Editing a minibinder against a DUF1706 protein

The target was a DUF1706 domain-containing protein from Lactobacillales.

Target sequence: MKTYTDKAELVKEIKNSYQKYIDEFEEIPEELSDKQVENVDRTPSENLSYQLGWLSLLLDWETTEQQGLNVFTPAKGYKWNNLGGLYKSFYNEYGKLTLFEQKECLDKKVVDLCIWIVK

Starting binder sequence: PPAYYRSEASGEGFPAPNFVFQVMMEFIREAAGEEFTEEDMQALARNPRLLFEVLKKVLRQLDEGEFDPEEIIEIIAEYSDDDDDFDFDN

Folding the sequences together gives this model.
């Protein structure tokens, strides 16, 4: 009989970590979503896009492998020596969303990851 | 572009990409046991592909009831070497 205790604990910790992360965005109004602050690398929108991009890649890598296809790492069209370009692609794709929409999308990706873990 | 580490220190929504990765790394550390080193932790932290592959192996072994912590350590070593050998564009 398989135990889900360890996997359930992993899911619990992921959800807790996500909640701590996303709570930091509760007080950031939409008009500040693209605000660049001196000595801070990412705007609020870029920060959320960065998370969305990585979670999307993790899930896409798994889907691609389950289909028996080759995975292009880190992503199709990007090499590990061009992570800056990869991150800009995240910003372009997800930066079109409002902060609220980014949070909703990230929540769904975290849910999808947790579902995948317990399968 | 070093300023993003200061954002991570503040914790106000700028620590990046590690809210899931840190949890995954700690889970793997617990599963692999005392043979898991800080060098293994750093290898996972630097390579999200490796991190995810190792996590998948741990989860599969837990599902199958045939858990082998030494295999987890060996995968970390082998995967890092193979990445160096197979990527001509690096």
């Amino acid at each position: 009989m398989k135990t889900y205790t360890d996997k359930a604990e992993l899911v619990k910790e992921i959800k807790n970590s996500y909640q701590k992360y996303i709570d930091e965005f509760e007080e950031i109004p939409e008009e500040l979503s693209d605000k660049q602050v001196e000595n801070v690398d990412r705007t609020p929108s870029e920060n959320l896009s960065y998370q969305l991009g990585w979670l999307s890649l993790l899930l896409d890598w798994e889907t691609t492998e389950q289909q028996g296809l080759n995975v292009f790492t880190p992503a199709k069209g990007y090499k590990w020596n061009n992570l800056g370009g990869l991150y800009k692609s995240f910003y372009n794709e997800y930066g079109k969303l409002t902060l609220f929409e980014q949070k909703e999308c990230l929540d769904k990706k975290v849910v999808d990851l947790c579902i995948w873990i317990v399968k | 572009p070093p300023a993003y580490y200061r954002s991570e220190a503040s914790g106000e929504g700028f620590p990046a990409p590690n809210f899931v990765f840190q949890v995954m790394m700690e889970f793997i550390r617990e599963a692999a046991g005392e043979e898991f080193t800080e060098e293994d932790m750093q290898a996972l932290a630097r390579n999200p592909r490796l991190l995810f592959e190792v996590l998948k192996k741990v989860l599969r072994q837990l599902d199958e009831g045939e858990f082998d912590p030494e295999e987890i350590i060996e995968i970390i070593a082998e995967y890092s070497d193979d990445d160096d050998d197979f990527d001509f564009d690096n």

All structures and changes in binding described here were computed, and none was measured.

Step 1. P15S and L55W edited the starting binder, the first template. Its Pro15 had no steady contact, and Leu55 grazed target Leu10 and Trp116. Carrying these edits, the binder formed a far weaker predicted interaction than the template. Trp55 rested on target Leu10, but the binder shifted and its Arg49 lost a salt bridge to target Glu65. The indole may have been too bulky.

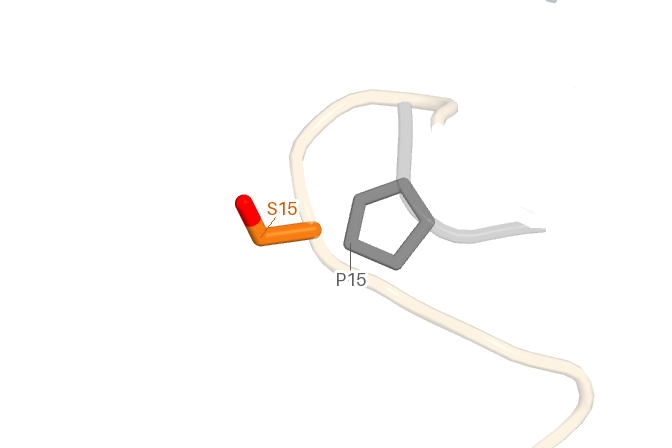
P15S, with the old binder laid onto the new pose, the old side chain gray and the new orange; target residues, blue elsewhere, are too distant to appear. Only one of the repeated predictions is pictured each time, with dashes for its possible hydrogen bonds; a bond that most other predictions lack is treated as absent in the text.

Step 2. A3E, V23L and P48R came together. Ala3 had no steady partner, Val23 touched target Glu13 and Ile14, and Pro48 lay against target Trp54 and Trp80. The edits likely disfavored complex formation. Leu23 kept the same partners, while Arg48 hydrogen-bonded to target Tyr50 but lost Trp80. Compact proline may have suited the two tryptophans better.

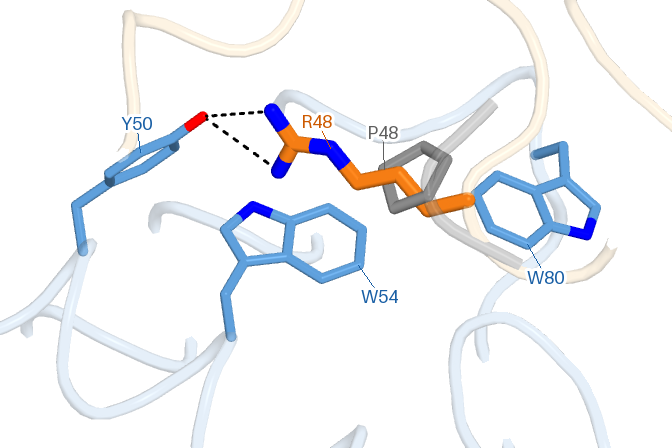
P48R with target Tyr50, Trp54 and Trp80.

Step 3. S7N and N47H replaced two loop residues: Ser7, without steady contacts, and Asn47, which brushed target Trp80. Against the target, this form was predicted to perform on a par with the template, which stayed. Asn7 only grazed target Asn39 and Asp41, and His47 had no lasting partner, suggesting that both were peripheral.

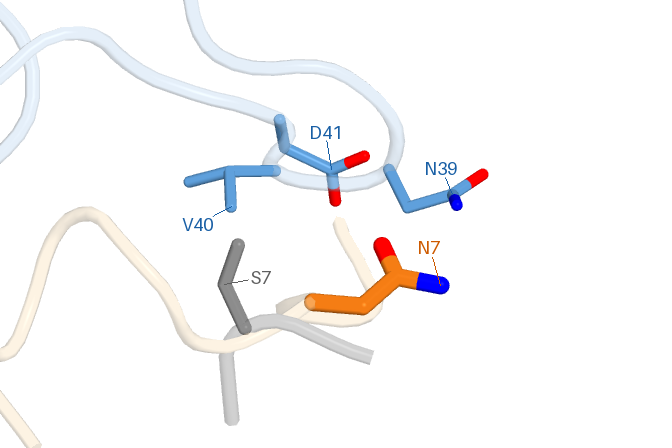
S7N with target Asn39, Val40 and Asp41.

Step 4. K56E and L59Y altered helix 3. Lys56 formed salt bridges with target Glu62 and Glu65 and touched Trp116, while Leu59 nestled against target Lys7, Trp116 and Ile117. Basically, the pair pushed predicted binding sharply downward. In a shifted pose, Glu56 faced both glutamates and Tyr59 kept only Lys7. Charge repulsion and lost hydrophobic packing could each have contributed.

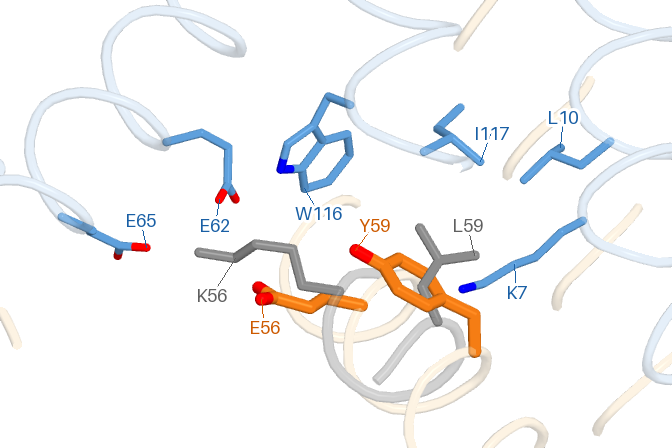
L59Y and K56E with target Lys7, Glu62, Glu65, Trp116 and Ile117.

Step 5. S10T, F19V and F52H came next. Ser10 had no steady contact. Phe19, in helix 1, touched target Ser17, Tyr18, Tyr21, Gln51, Leu106 and Val110, and Phe52, in helix 3, touched target Leu58, Glu62 and Trp116. I'd call the set a predicted winner for binding, and it became the template. The pose shifted, and Val19 met target Tyr21 and Gln51, with a backbone hydrogen bond to the latter. Binder Asn18 also gained a bond to the Gln51 backbone. His52 kept the old partners, added target Trp61 and hydrogen-bonded to Glu62, which a phenyl ring cannot do. Smaller valine may have let the binder reseat, though no edit was tested alone.

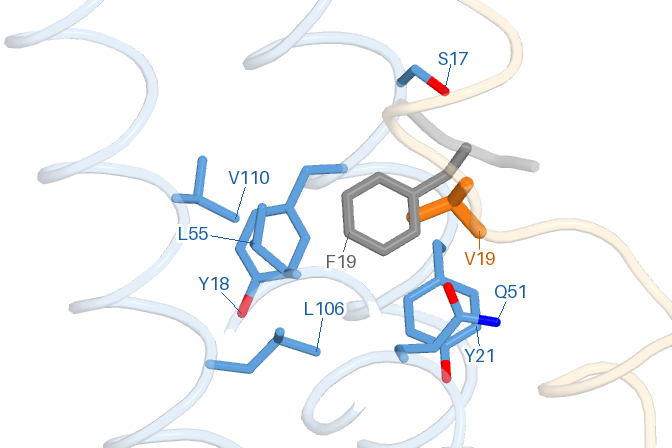
F19V with target Ser17, Tyr18, Tyr21, Gln51, Leu106 and Val110.

Step 6. L59E and G65L replaced Leu59, still against target Lys7, Trp116 and Ile117, and Gly65, a loop residue without steady contacts. Carrying both, the binder formed a much weaker modelled interaction than the template. Glu59 retained only Ile117, and Leu65 found no partner. A carboxylate probably fitted this largely hydrophobic patch poorly, and it made no salt bridge to Lys7.

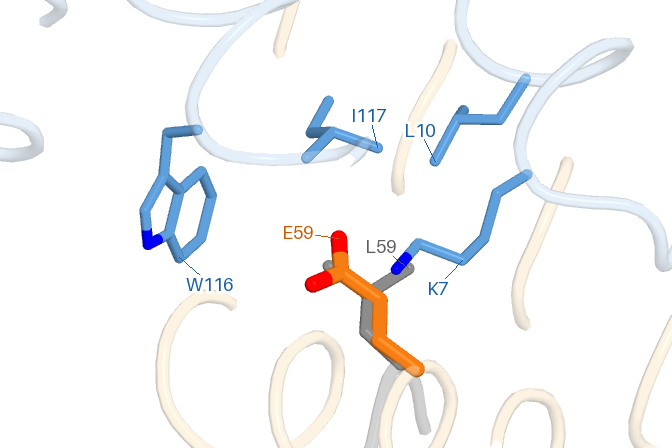
L59E with target Lys7, Leu10, Trp116 and Ile117.

Step 7. N18S and L59H replaced Asn18, hydrogen-bonded to target Gln51, and Leu59, on the same patch as before. The pair likely disfavored complex formation strongly. Ser18 merely brushed target Tyr50 and Gln51. His59 kept leucine's partners and bonded to the backbone of target Trp116, Ile117 and Lys119, but binder His52 and Lys56 lost Trp116, and Lys56 lost its bridge to target Glu62. The new hydrogen bonds apparently did not repay those losses.

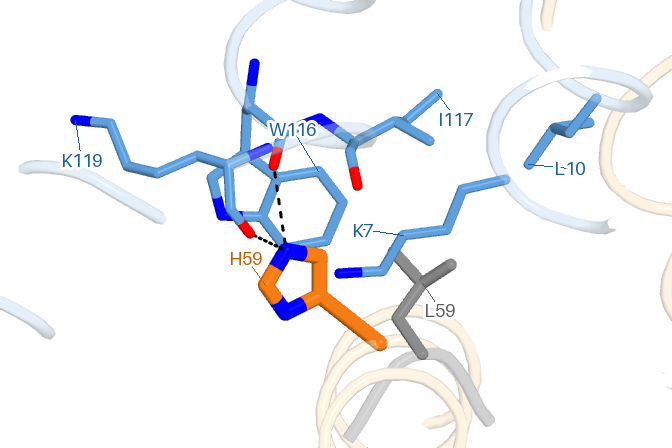
L59H with target Lys7, Trp116, Ile117 and Lys119.

Step 8. A3H accompanied M24W and F27Y in helix 1. Ala3 lacked a steady partner, Met24 touched target Leu113, and Phe27 lay on target Thr5, Asp6 and Leu10. Against the target, this form was predicted to perform worse than the template. His3 made only glancing contacts, Trp24 added target Ile14, Leu58 and Trp116, and Tyr27 bonded to the backbone of target Tyr4. Binder Asn18, however, lost its bond to the target Gln51 backbone, so the extra bulk may have disturbed the fit.

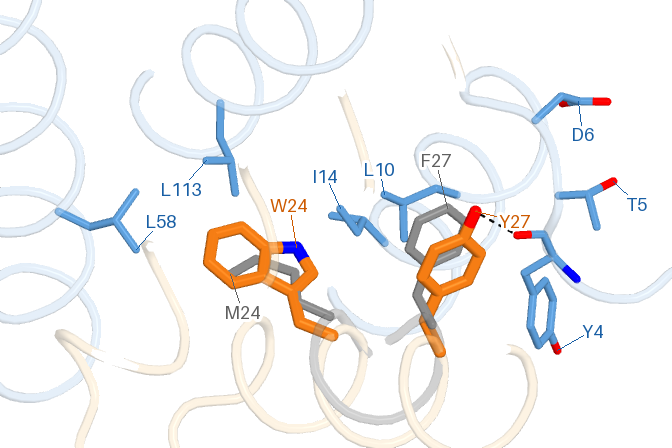
M24W and F27Y with target Tyr4, Leu10, Ile14, Leu58 and Leu113.

Step 9. A3K and F27V replaced the unengaged Ala3 and the ring covering target Thr5, Asp6 and Leu10. Basically, they pushed computed binding downward. Lys3 found no partner, Val27 touched target Tyr4 and Leu10, and in the shifted pose binder Val19 stopped packing against target Gln51. Valine may have been too short to stand in for the ring.

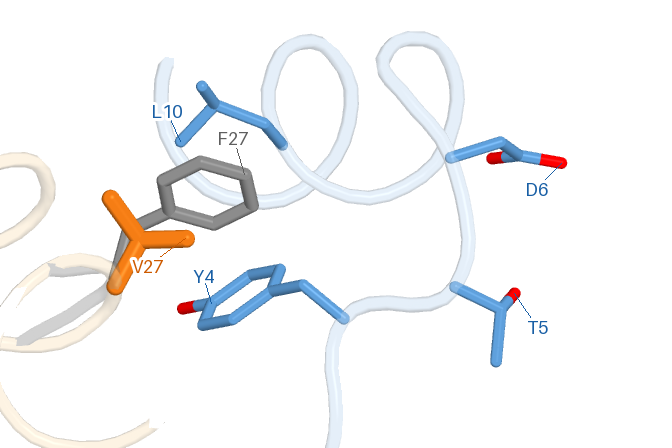
F27V with target Tyr4, Thr5, Asp6 and Leu10.

Step 10. F21W and R49V altered helices 1 and 3. Phe21 touched target Trp54, Leu55 and Leu58, while Arg49 lay along target Trp61, Thr73 and Trp80 and paired with Glu65. I'd call the combination a heavy loser for predicted binding. Val49 kept the packing but not the salt bridge, Trp21 lost Leu55, and binder Asn18 and Val19 lost hydrogen bonds to target Gln51. The missing charge, the larger ring or both could explain it.

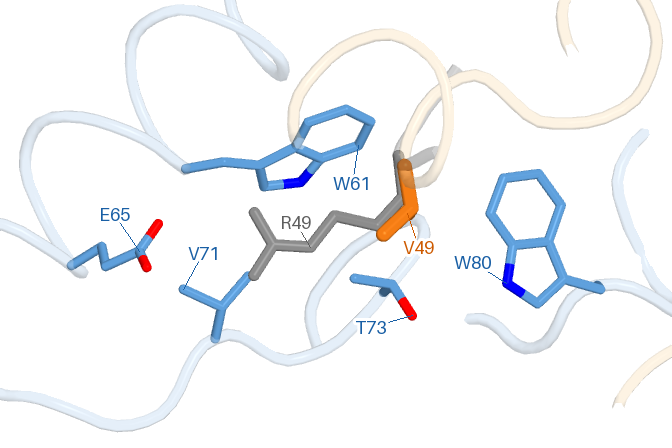
R49V with target Trp61, Glu65, Val71, Thr73 and Trp80.

Step 11. F21N, L59Y and D63Y were combined. Phe21 sat on the target's Trp54 patch, Leu59 sat on its Trp116 patch, and Asp63 paired with its Lys7. Carrying all three, the binder formed a far weaker predicted interaction than the template. It could not be placed reliably, so no new contacts could explain the result. Losing a hydrophobic ring and a salt bridge together was a plausible cause.

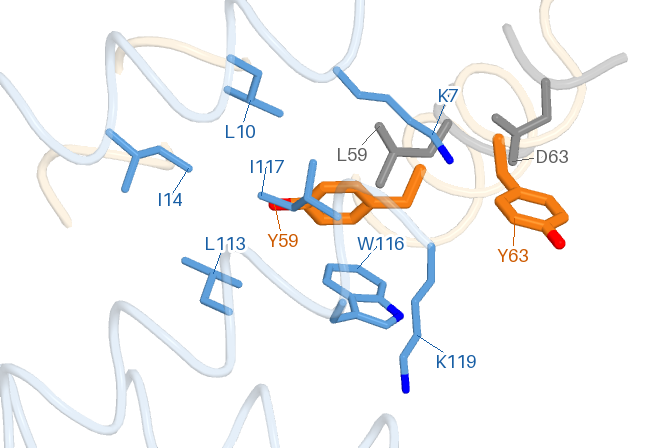
L59Y and D63Y, laid onto the earlier design's pose, with target Lys7, Leu10, Trp116 and Ile117.

Step 12. Y4Q and K56F replaced binder Tyr4, on target Phe25, and Lys56, which bridged to target Glu62 and Glu65 and touched Trp116. The edits likely disfavored complex formation. Gln4 moved to target Asn47, and Phe56 kept Trp116 but neither salt bridge. Packing alone seemed insufficient at position 56.

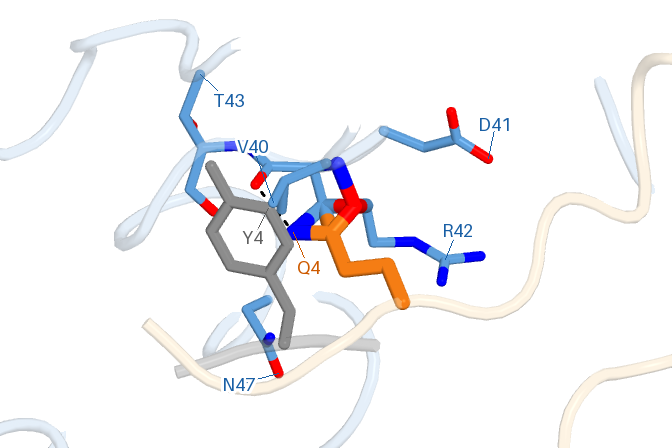
Y4Q, with the old binder laid onto the new pose, beside target Val40, Asp41, Arg42, Thr43 and Asn47.

Step 13. V19Q, E53R and L59Y followed. Val19 touched target Tyr21 and Gln51, Glu53 sat near the like-charged target Glu65, and Leu59 met target Lys7, Trp116 and Ile117. Against the target, this form was modelled to perform far worse than the template. The pose moved, Gln19 exchanged Gln51 for target Ser17, and Arg53 found no steady partner. Tyr59 again kept only Lys7. These losses probably outweighed any relief from repulsion.

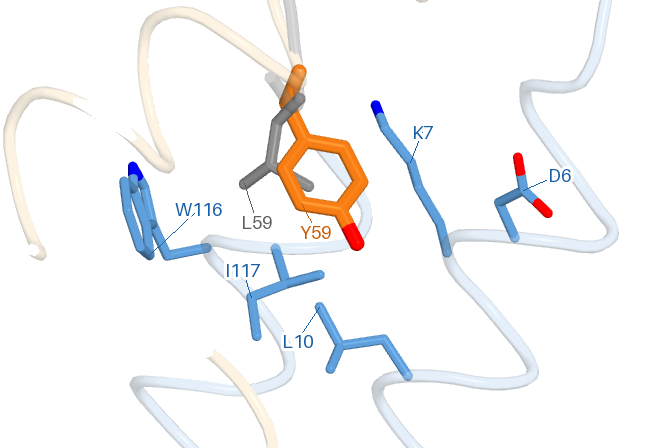
L59Y with target Asp6, Lys7, Leu10, Trp116 and Ile117.

Step 14. P1F, F27Q and G33E replaced Pro1, on target Val37, Phe27, on target Thr5, Asp6 and Leu10, and the unengaged Gly33. Basically, the set pushed expected binding downward. Phe1 touched target Leu32, Gln27 met target Leu10 and Glu13, and Glu33 stayed free. The binder shifted, and its Lys56 lost the bridge to target Glu62. Flexible, polar glutamine may have held helix 1 less well than phenylalanine.

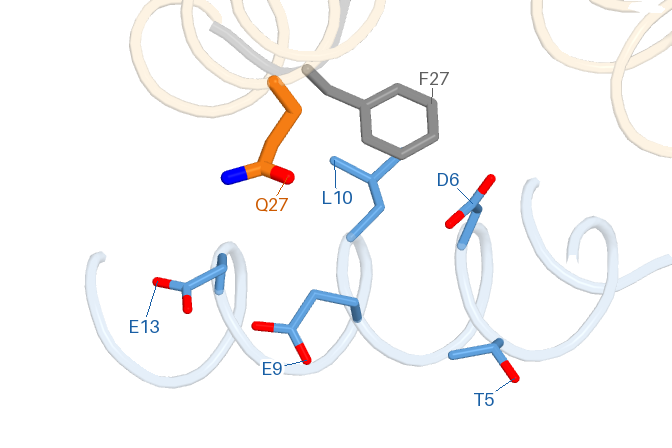
F27Q with target Thr5, Asp6, Glu9, Leu10 and Glu13.

Step 15. E30Q, G33A and K56R came together. The Glu30 backbone bonded to target Lys2, Gly33 had no steady contact, and Lys56 engaged target Glu62, Glu65 and Trp116. I'd call the set neutral for predicted binding, and the template stayed. Gln30 only skimmed Lys2, and Ala33 remained free. Arg56 touched all of lysine's partners and still bridged to Glu62, so keeping the positive charge probably preserved the position's role.

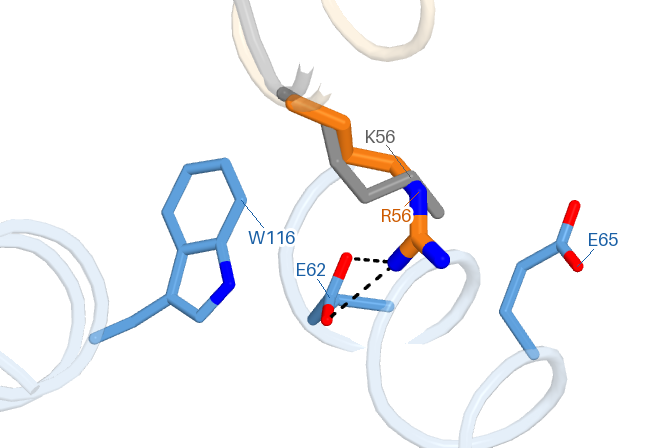
K56R with target Glu62, Glu65 and Trp116.

Step 16. N18T and L62I replaced Asn18, hydrogen-bonded to target Gln51, and Leu62, which grazed target Lys2 and Thr5 from helix 3. Carrying both, the binder formed a stronger predicted interaction than the template and took its place. Thr18 packed against target Tyr50, Gln51 and Trp54, Ile62 reached target Lys7, and binder Met24 added target Leu58. Packing by the two branched side chains may have outweighed asparagine's lost hydrogen bonds, though their shares were not separated.

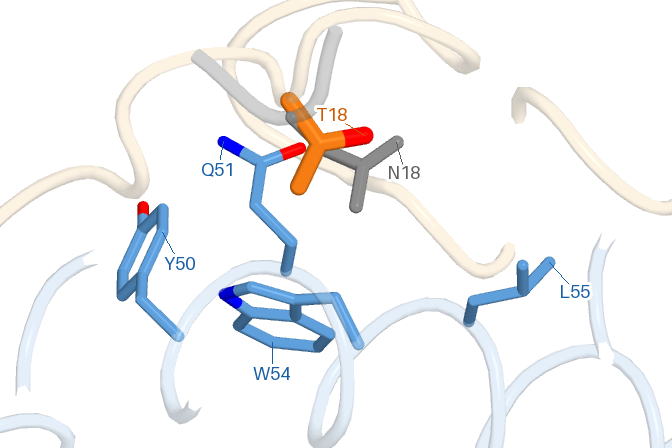
N18T with target Tyr50, Gln51, Trp54 and Leu55.

Step 17. G13N and M24I replaced Gly13, a loop residue brushing target Leu83, and Met24, against target Leu58 and Leu113. They likely left complex formation about unchanged and were not kept. Asn13 had no steady contact, and Ile24 only grazed target Leu10, Ile14 and Leu113. The contacts did not explain why looser packing cost so little.

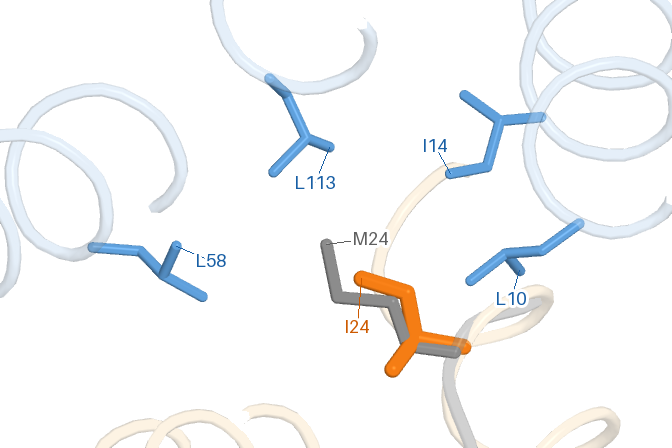
M24I with target Leu10, Ile14, Leu58 and Leu113.

Step 18. A3Y and G13N altered loop residues that lightly touched target Glu24 and Leu83, respectively. Against the target, this form was predicted to perform on a par with the template, which stayed. Tyr3 leaned on Glu24, and Asn13 still only brushed Leu83. The added loop contact was probably too peripheral to matter.

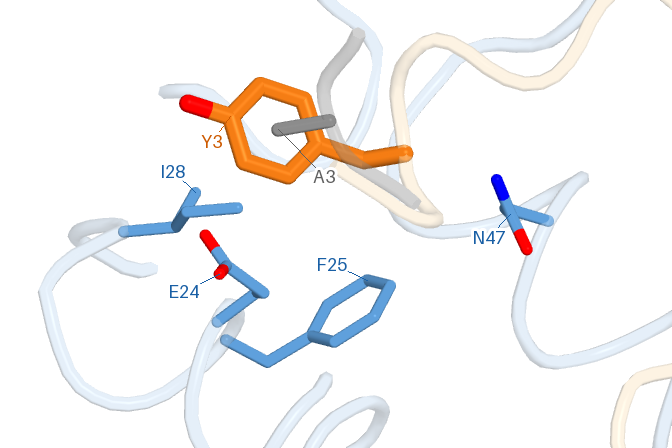
A3Y with target Glu24, Phe25, Ile28 and Asn47.

The best design came from step 16 and carried S10T, N18T, F19V, F52H and L62I. It was predicted to bind better than the start, with a confidently modelled interface.

Final binder sequence: PPAYYRSEATGEGFPAPTVVFQVMMEFIREAAGEEFTEEDMQALARNPRLLHEVLKKVLRQIDEGEFDPEEIIEIIAEYSDDDDDFDFDN

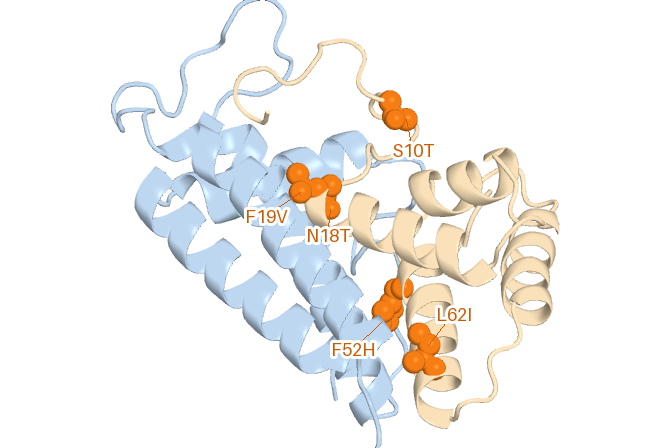
The final complex, with the target pale blue, the binder pale orange and side chains that differ from the start as orange spheres.

The predictions favored an interface carried by binder helices 1 and 3, although grouped edits left each position's preference an inference. In and beside helix 1, they favored small branched residues at 18 and 19 near target Gln51, phenylalanines at 21 and 27, and a medium hydrophobic side chain at 24. In helix 3, they favored compact Pro48 against the target's tryptophans, positive charges at 49 and 56 facing its glutamates, and a hydrogen-bonding ring at 52. They also favored Leu59 against target Trp116 and Ile117, with Ile62 and Asp63 beside target Lys7. Changes to avoid included added bulk at 21, 24 or 55, loss of positive charge at 49 or 56, and above all a polar or aromatic replacement for Leu59, which accompanied a large predicted loss every time.